The target is a BlaI/MecI/CopY family transcriptional regulator from Actinomycetes.

Target sequence: MSSPPEEPSTPDRGDRRAPGALEKQVWSVLLAAERPLTTGEVRDQLNAQGPPLAYTTVVTILGRLYAKGLLTRTLDGRAHRYAPASTPEGMAASRMHQALAGEGDHAAVLASFVSDLSDTDEALLRRLLGGNG

Starting minibinder sequence: SNYLSIDEILEILDELAQDPIYDKLAEGKKTGDKELMKKGLNDALDYFKEFKKFHKKIGDADDPEEIEKEMKQRIESVKKLIKELQ

Every structure and outcome we discuss here is a model's prediction, and none has been measured in an experiment.

## Trial 1: E11->L and Y22->F

We begin with E11->L in the binder's first helix and Y22->F in its second, and the model finds this variant far less likely to bind than the start. Originally, E11 forms a salt bridge with target R17, and Y22 rests against target R16. The variant cannot be placed reliably, so its contacts are unknown. Removing polar groups beside arginines may be costly, but we cannot separate the two replacements. The start remains the current lead.

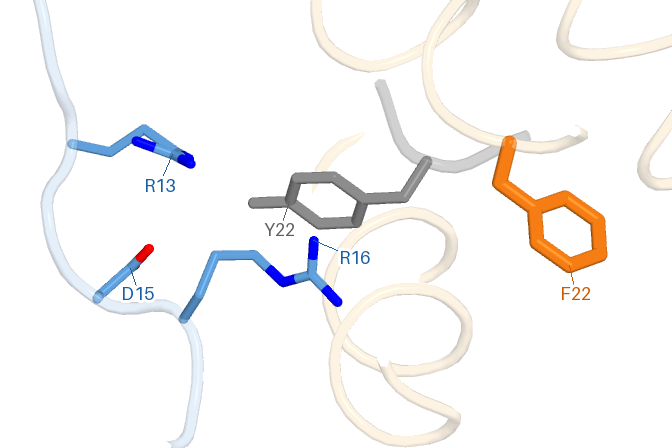
Y22->F near target R13, D15 and R16, with the variant overlaid on the earlier pose, the old side chain gray, the new one orange and target residues blue. Here and below, any dashes link polar atoms that lie close in one sampled model; the discussion ignores those that don't recur across predictions.

## Trial 2: Q18->S

Q18->S, in the loop after helix 1, makes binding less likely, by the model. The glutamine only grazes target R64, and with serine the binder's placement is uncertain. So faint a contact does not explain the loss. We keep Q18.

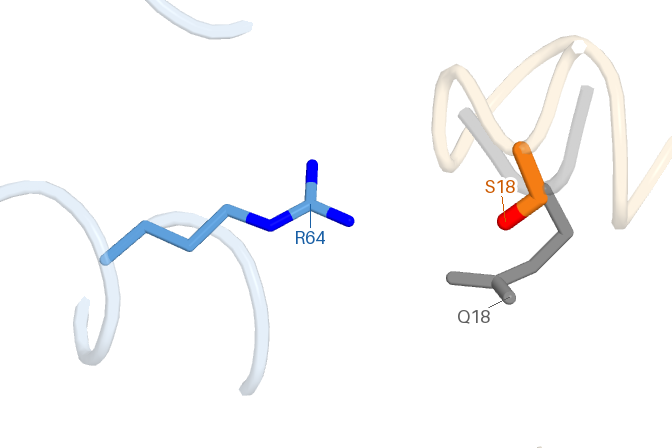
Q18->S beside target R64.

## Trial 3: I67->N

With I67->N in helix 4, the design is predicted to be far more likely to bind. Isoleucine lies against target Y55 and T56; asparagine keeps that fit and adds a hydrogen bond to T56. An amide plausibly suits this hydroxyl-bearing surface better than a hydrocarbon does. Other contacts shift too: binder F54 meets target G63 and binder H55 hydrogen-bonds to target T60, while binder D60 loses its salt bridge to target R73. This becomes the current lead.

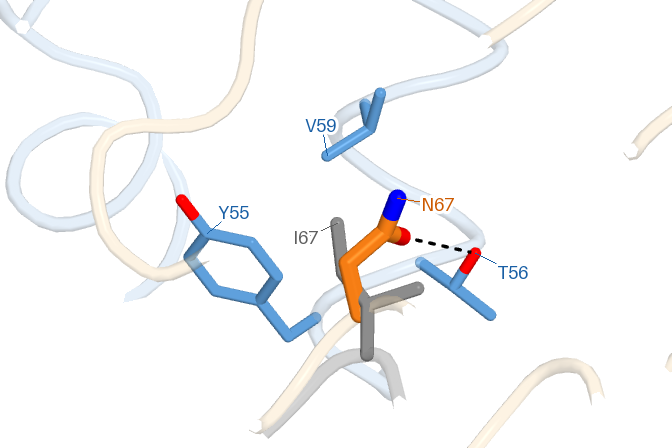
I67->N with target Y55, T56 and V59.

## Trial 4: A17->D and D60->P

Two loop replacements, A17->D and D60->P, together raise the modelled likelihood of binding. A17 has no consistent partner, whereas D17 hydrogen-bonds to the backbone of target G20, although it sits near the like charge of target E23. D60 touches and hydrogen-bonds to target H80 and Y82; proline instead nestles against target R78, A79 and H80, bonding backbone to backbone with H80. Its ring may steady the loop, but either replacement could be responsible for the gain. Both enter the current lead.

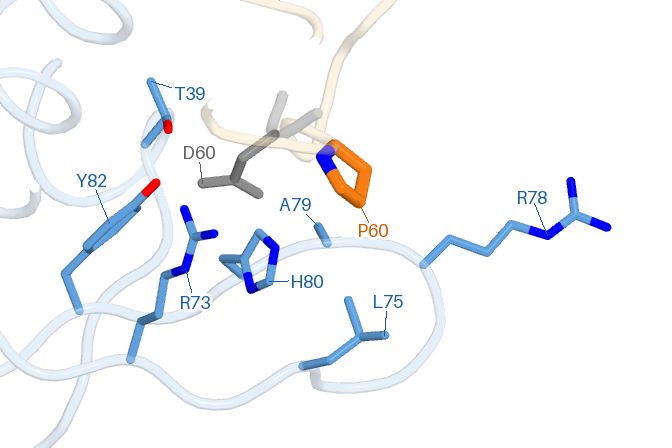
D60->P among target R73, R78, A79, H80 and Y82.

## Trial 5: L16->F

L16->F, in helix 1, leaves the design about as likely to bind, by the model. Leucine touches target T60 and R64, and its backbone hydrogen-bonds to R64. Phenylalanine lies across target T57, T60 and I61 instead. The larger side chain seems to trade one useful arrangement for another, and L16 stays.

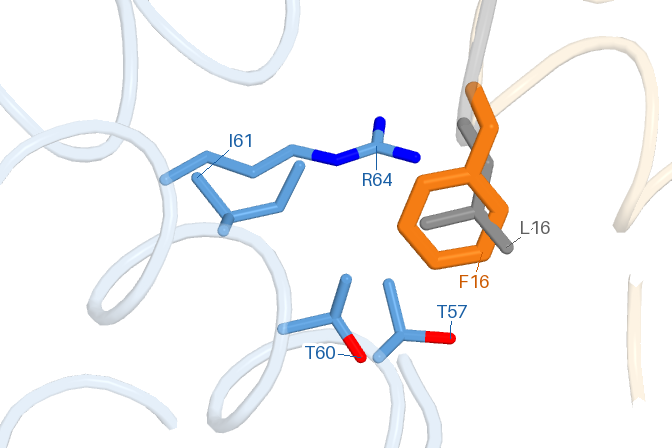
L16->F with target T57, T60, I61 and R64.

## Trial 6: R74->L

The model sees essentially the same chance of binding after R74->L in helix 4. Arginine leans on target T56 and hydrogen-bonds to T57, while leucine makes no lasting contact. Those interactions apparently contribute little on balance. The current lead is unchanged.

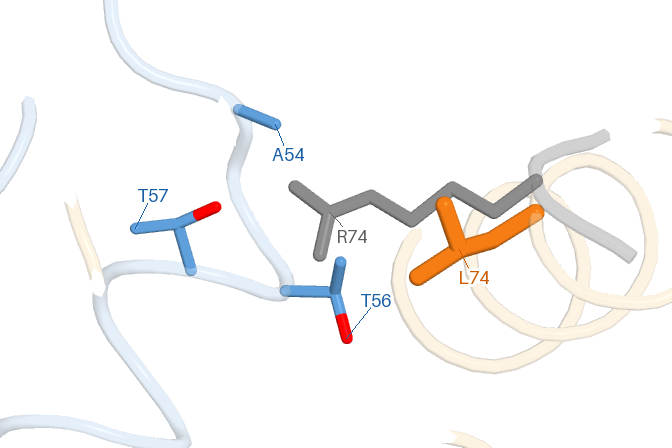
R74->L near target A54, T56 and T57.

## Trial 7: L16->Y and N67->T

Combining L16->Y in helix 1 with N67->T in helix 4 makes binding far less likely in the prediction. In the current lead, L16 contacts target T60 and R64, and N67 fits against target Y55 and hydrogen-bonds to T56. No dependable arrangement emerges for the variant. Since phenylalanine is tolerated at 16, we might suspect tyrosine's extra hydroxyl or threonine's shorter reach at 67, but neither is tested alone. We carry neither forward.

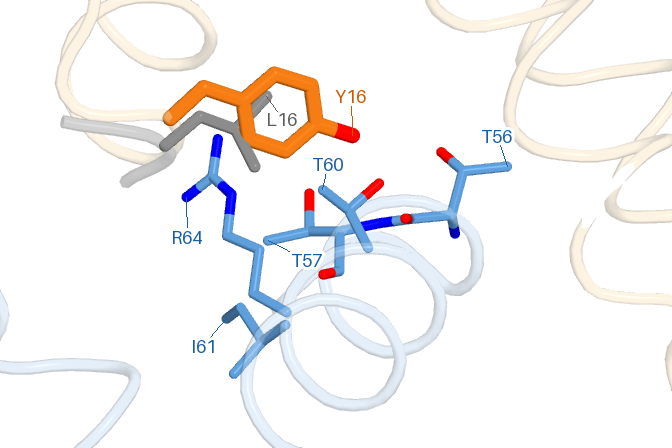
L16->Y among target T57, T60, I61 and R64.

## Trial 8: Q18->E

Back in the loop after helix 1, Q18->E leaves the predicted likelihood of binding about level. Glutamine's light touch on target R64 becomes a salt bridge. That looks attractive, but the pairing may only repay the cost of drawing both charges away from water. Q18 remains.

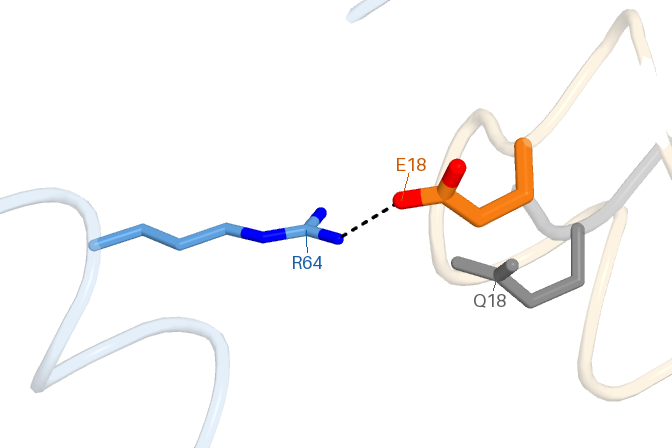
Q18->E beside target R64.

## Trial 9: A61->D and R74->M

With A61->D in the loop before helix 4 and R74->M within that helix, the model rates binding about equally likely. Alanine touches target Y55; aspartate adds a hydrogen bond to it and reaches target V59. Methionine gives up arginine's hydrogen bond to target T57 and only brushes T56. The effects could cancel, or both could be small, as the leucine at 74 suggests. Neither is kept.

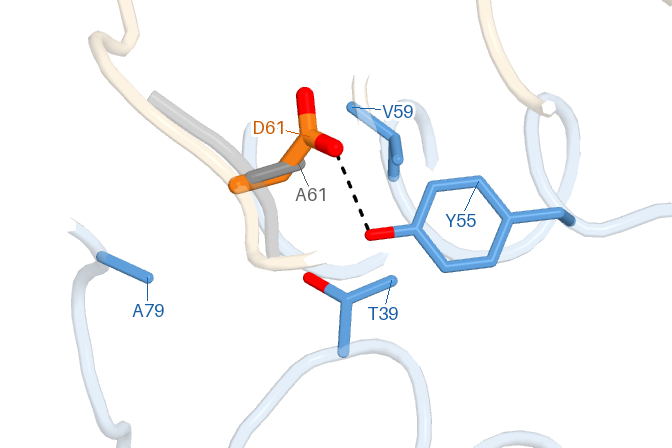
A61->D with target T39, Y55, V59 and A79.

## Trial 10: E15->Q

E15->Q in helix 1 makes no real difference to how likely the design is to bind, by the model. Glutamate rests on target L53, whereas glutamine just skims target R17, L22, L53 and T57. Binder E11 also loses its salt bridge to R17, which hints that losing this bridge alone does not explain trial 1. We stay with E15.

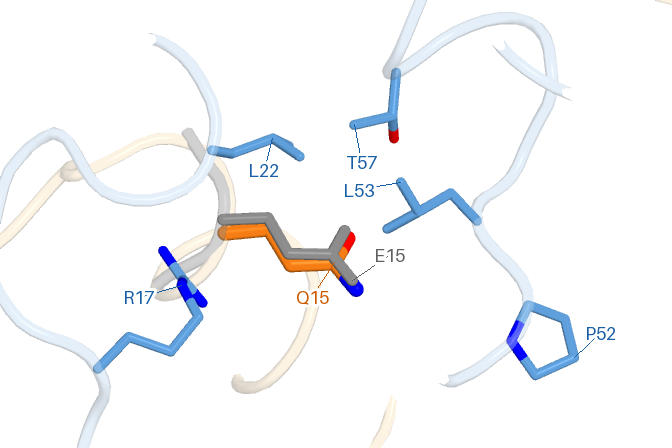
E15->Q near target R17, L22, L53 and T57.

## Trial 11: E70->K

After E70->K in helix 4, the computed chance of binding is far lower. Glutamate sits against target A54, Y55 and T56 and hydrogen-bonds to the backbone of the latter two. Backbone NH groups at the start of a helix welcome a carboxylate, and lysine's positive side chain cannot accept their hydrogen bonds. That is a likely explanation, though the model cannot position the variant with confidence. E70 stays.

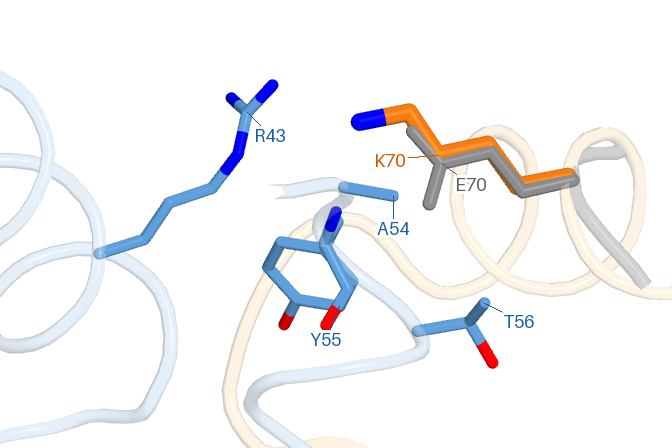
E70->K near target R43, A54, Y55 and T56, with the variant overlaid on the earlier pose.

## Trial 12: P60->F

The loop replacement P60->F gives a design that the model considers less likely to bind. Proline sits with target R78, A79 and H80, but phenylalanine lies against target G63, Y66 and R73. Binder D62 picks up target A79 and H80, while binder F54 loses target T60 and G63, and binder L16 no longer rests on target R64. The bulky ring appears to rearrange the interface at a net cost. We retain proline.

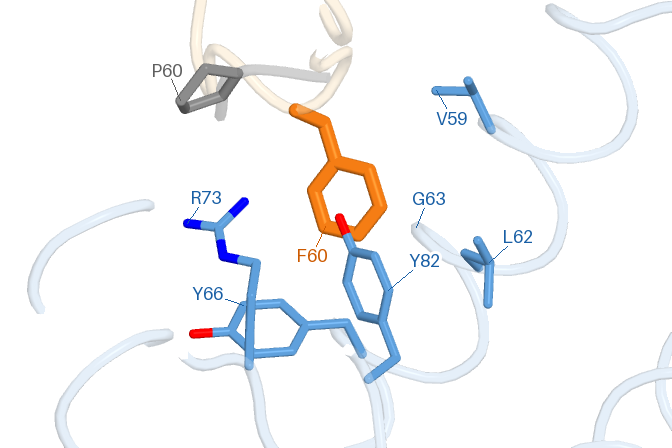
P60->F near target G63, Y66 and R73, with the old binder overlaid on the new pose.

## Trial 13: F51->L

F51->L, in helix 3, gives a design that the model considers more likely to bind. In the current lead, phenylalanine scarcely reaches target T60, whereas leucine settles against it. Binder N67 gains contact with target V59, although binder F54 draws away from target T60 and R64, and binder L16 loses its snug fit to R64. The smaller, more flexible side chain may let the helices seat better. This becomes the current lead.

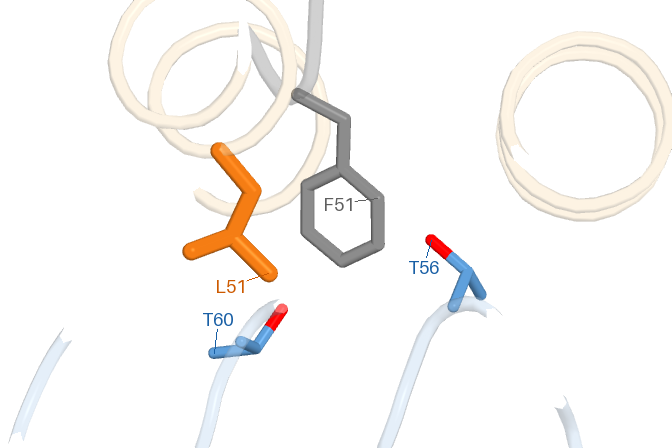
F51->L beside target T56 and T60.

## Trial 14: D23->Q

Binding is predicted to be about as likely with D23->Q in helix 2. Aspartate's salt bridge to target R16 gives way to a glancing contact. Binder D14 and D19 also pair with that arginine, which may make this charge dispensable. The current lead keeps D23.

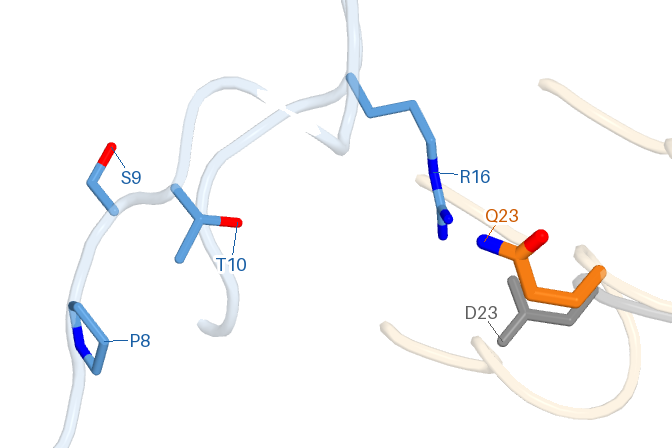
D23->Q near target P8, S9, T10 and R16.

## Trial 15: A61->L

For A61->L, in the loop before helix 4, the modelled chance of binding holds roughly steady. Alanine's contact with target Y55 is exchanged for leucine's with target V59. Nearby, binder N67 loses V59, and binder P60 swaps target R78 for L75. Contacts seem to be redistributed without net benefit, and A61 stays.

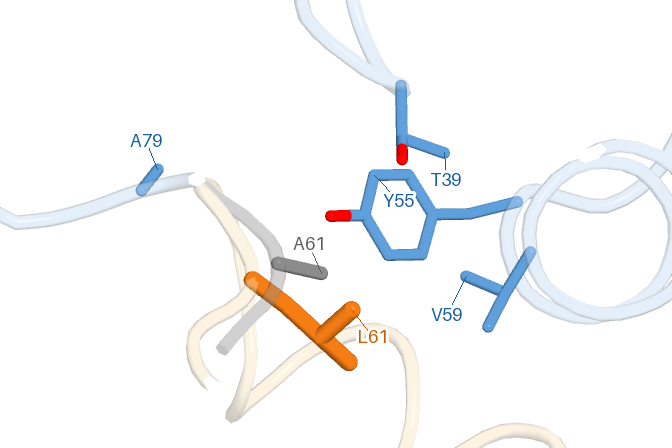
A61->L with target T39, Y55, V59 and A79.

## Trial 16: E15->L

E15->L in helix 1 is about as likely to bind as the current lead, by the model. Here glutamate touches target L53 and forms a salt bridge with target R17. Leucine lies against target R17, L22 and L53, and binder D14 gains a salt bridge to target R13 but loses its hydrogen bond to R17's backbone. The gains may simply offset the losses. We keep E15.

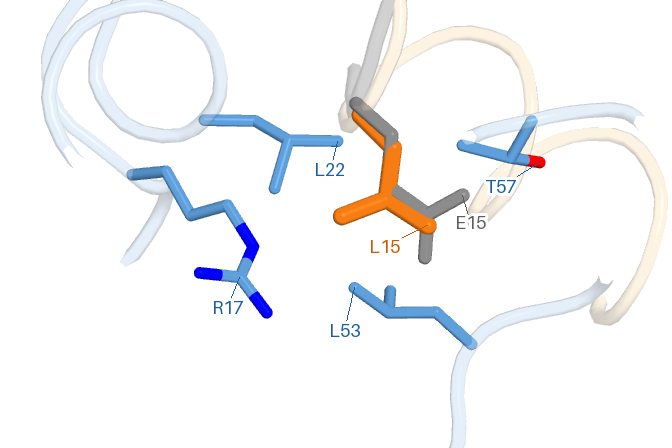
E15->L among target R17, L22, L53 and T57.

## What this target wants

The best design is the one from trial 13, carrying A17->D, F51->L, D60->P and I67->N. By the model, it is far more likely to bind than the start, and its interface is predicted with confidence.

Final sequence: SNYLSIDEILEILDELDQDPIYDKLAEGKKTGDKELMKKGLNDALDYFKELKKFHKKIGPADDPEENEKEMKQRIESVKKLIKELQ

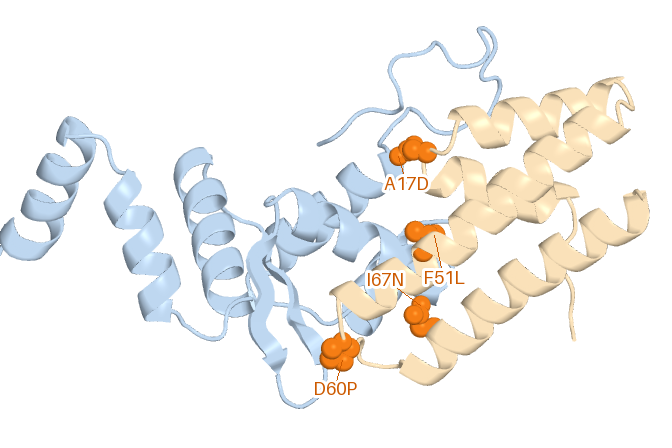
The whole final complex, with the target pale blue, the binder pale orange and the side chains that differ from the start as orange spheres.

The predictions favor well-placed polar side chains around target Y55 and T56. The clearest cases are binder N67, bonding to T56, and binder E70, accepting hydrogen bonds from the target backbone. Binder D62 also hydrogen-bonds to target T38, G40 and Y55, though no trial tests it.

Against target T60, they favor hydrophobic side chains that fit: leucine over phenylalanine at binder position 51, and either at 16. In the binder's loops, they favor P60 beside target H80 together with D17 beside target G20, a benefit seen only as a pair.

The target's R13, R16 and R17 face an acidic binder patch of E11, D14, E15, D19 and D23, where the charge at either 15 or 23 can go with little predicted effect. Binder positions 61 and 74 also tolerate the alternatives tried, and 18 accepts glutamine or glutamate.

The predictions argue against a binder with lysine at 70, phenylalanine at 60, isoleucine at 67 or serine at 18, and against pairing E11->L with Y22->F or L16->Y with N67->T.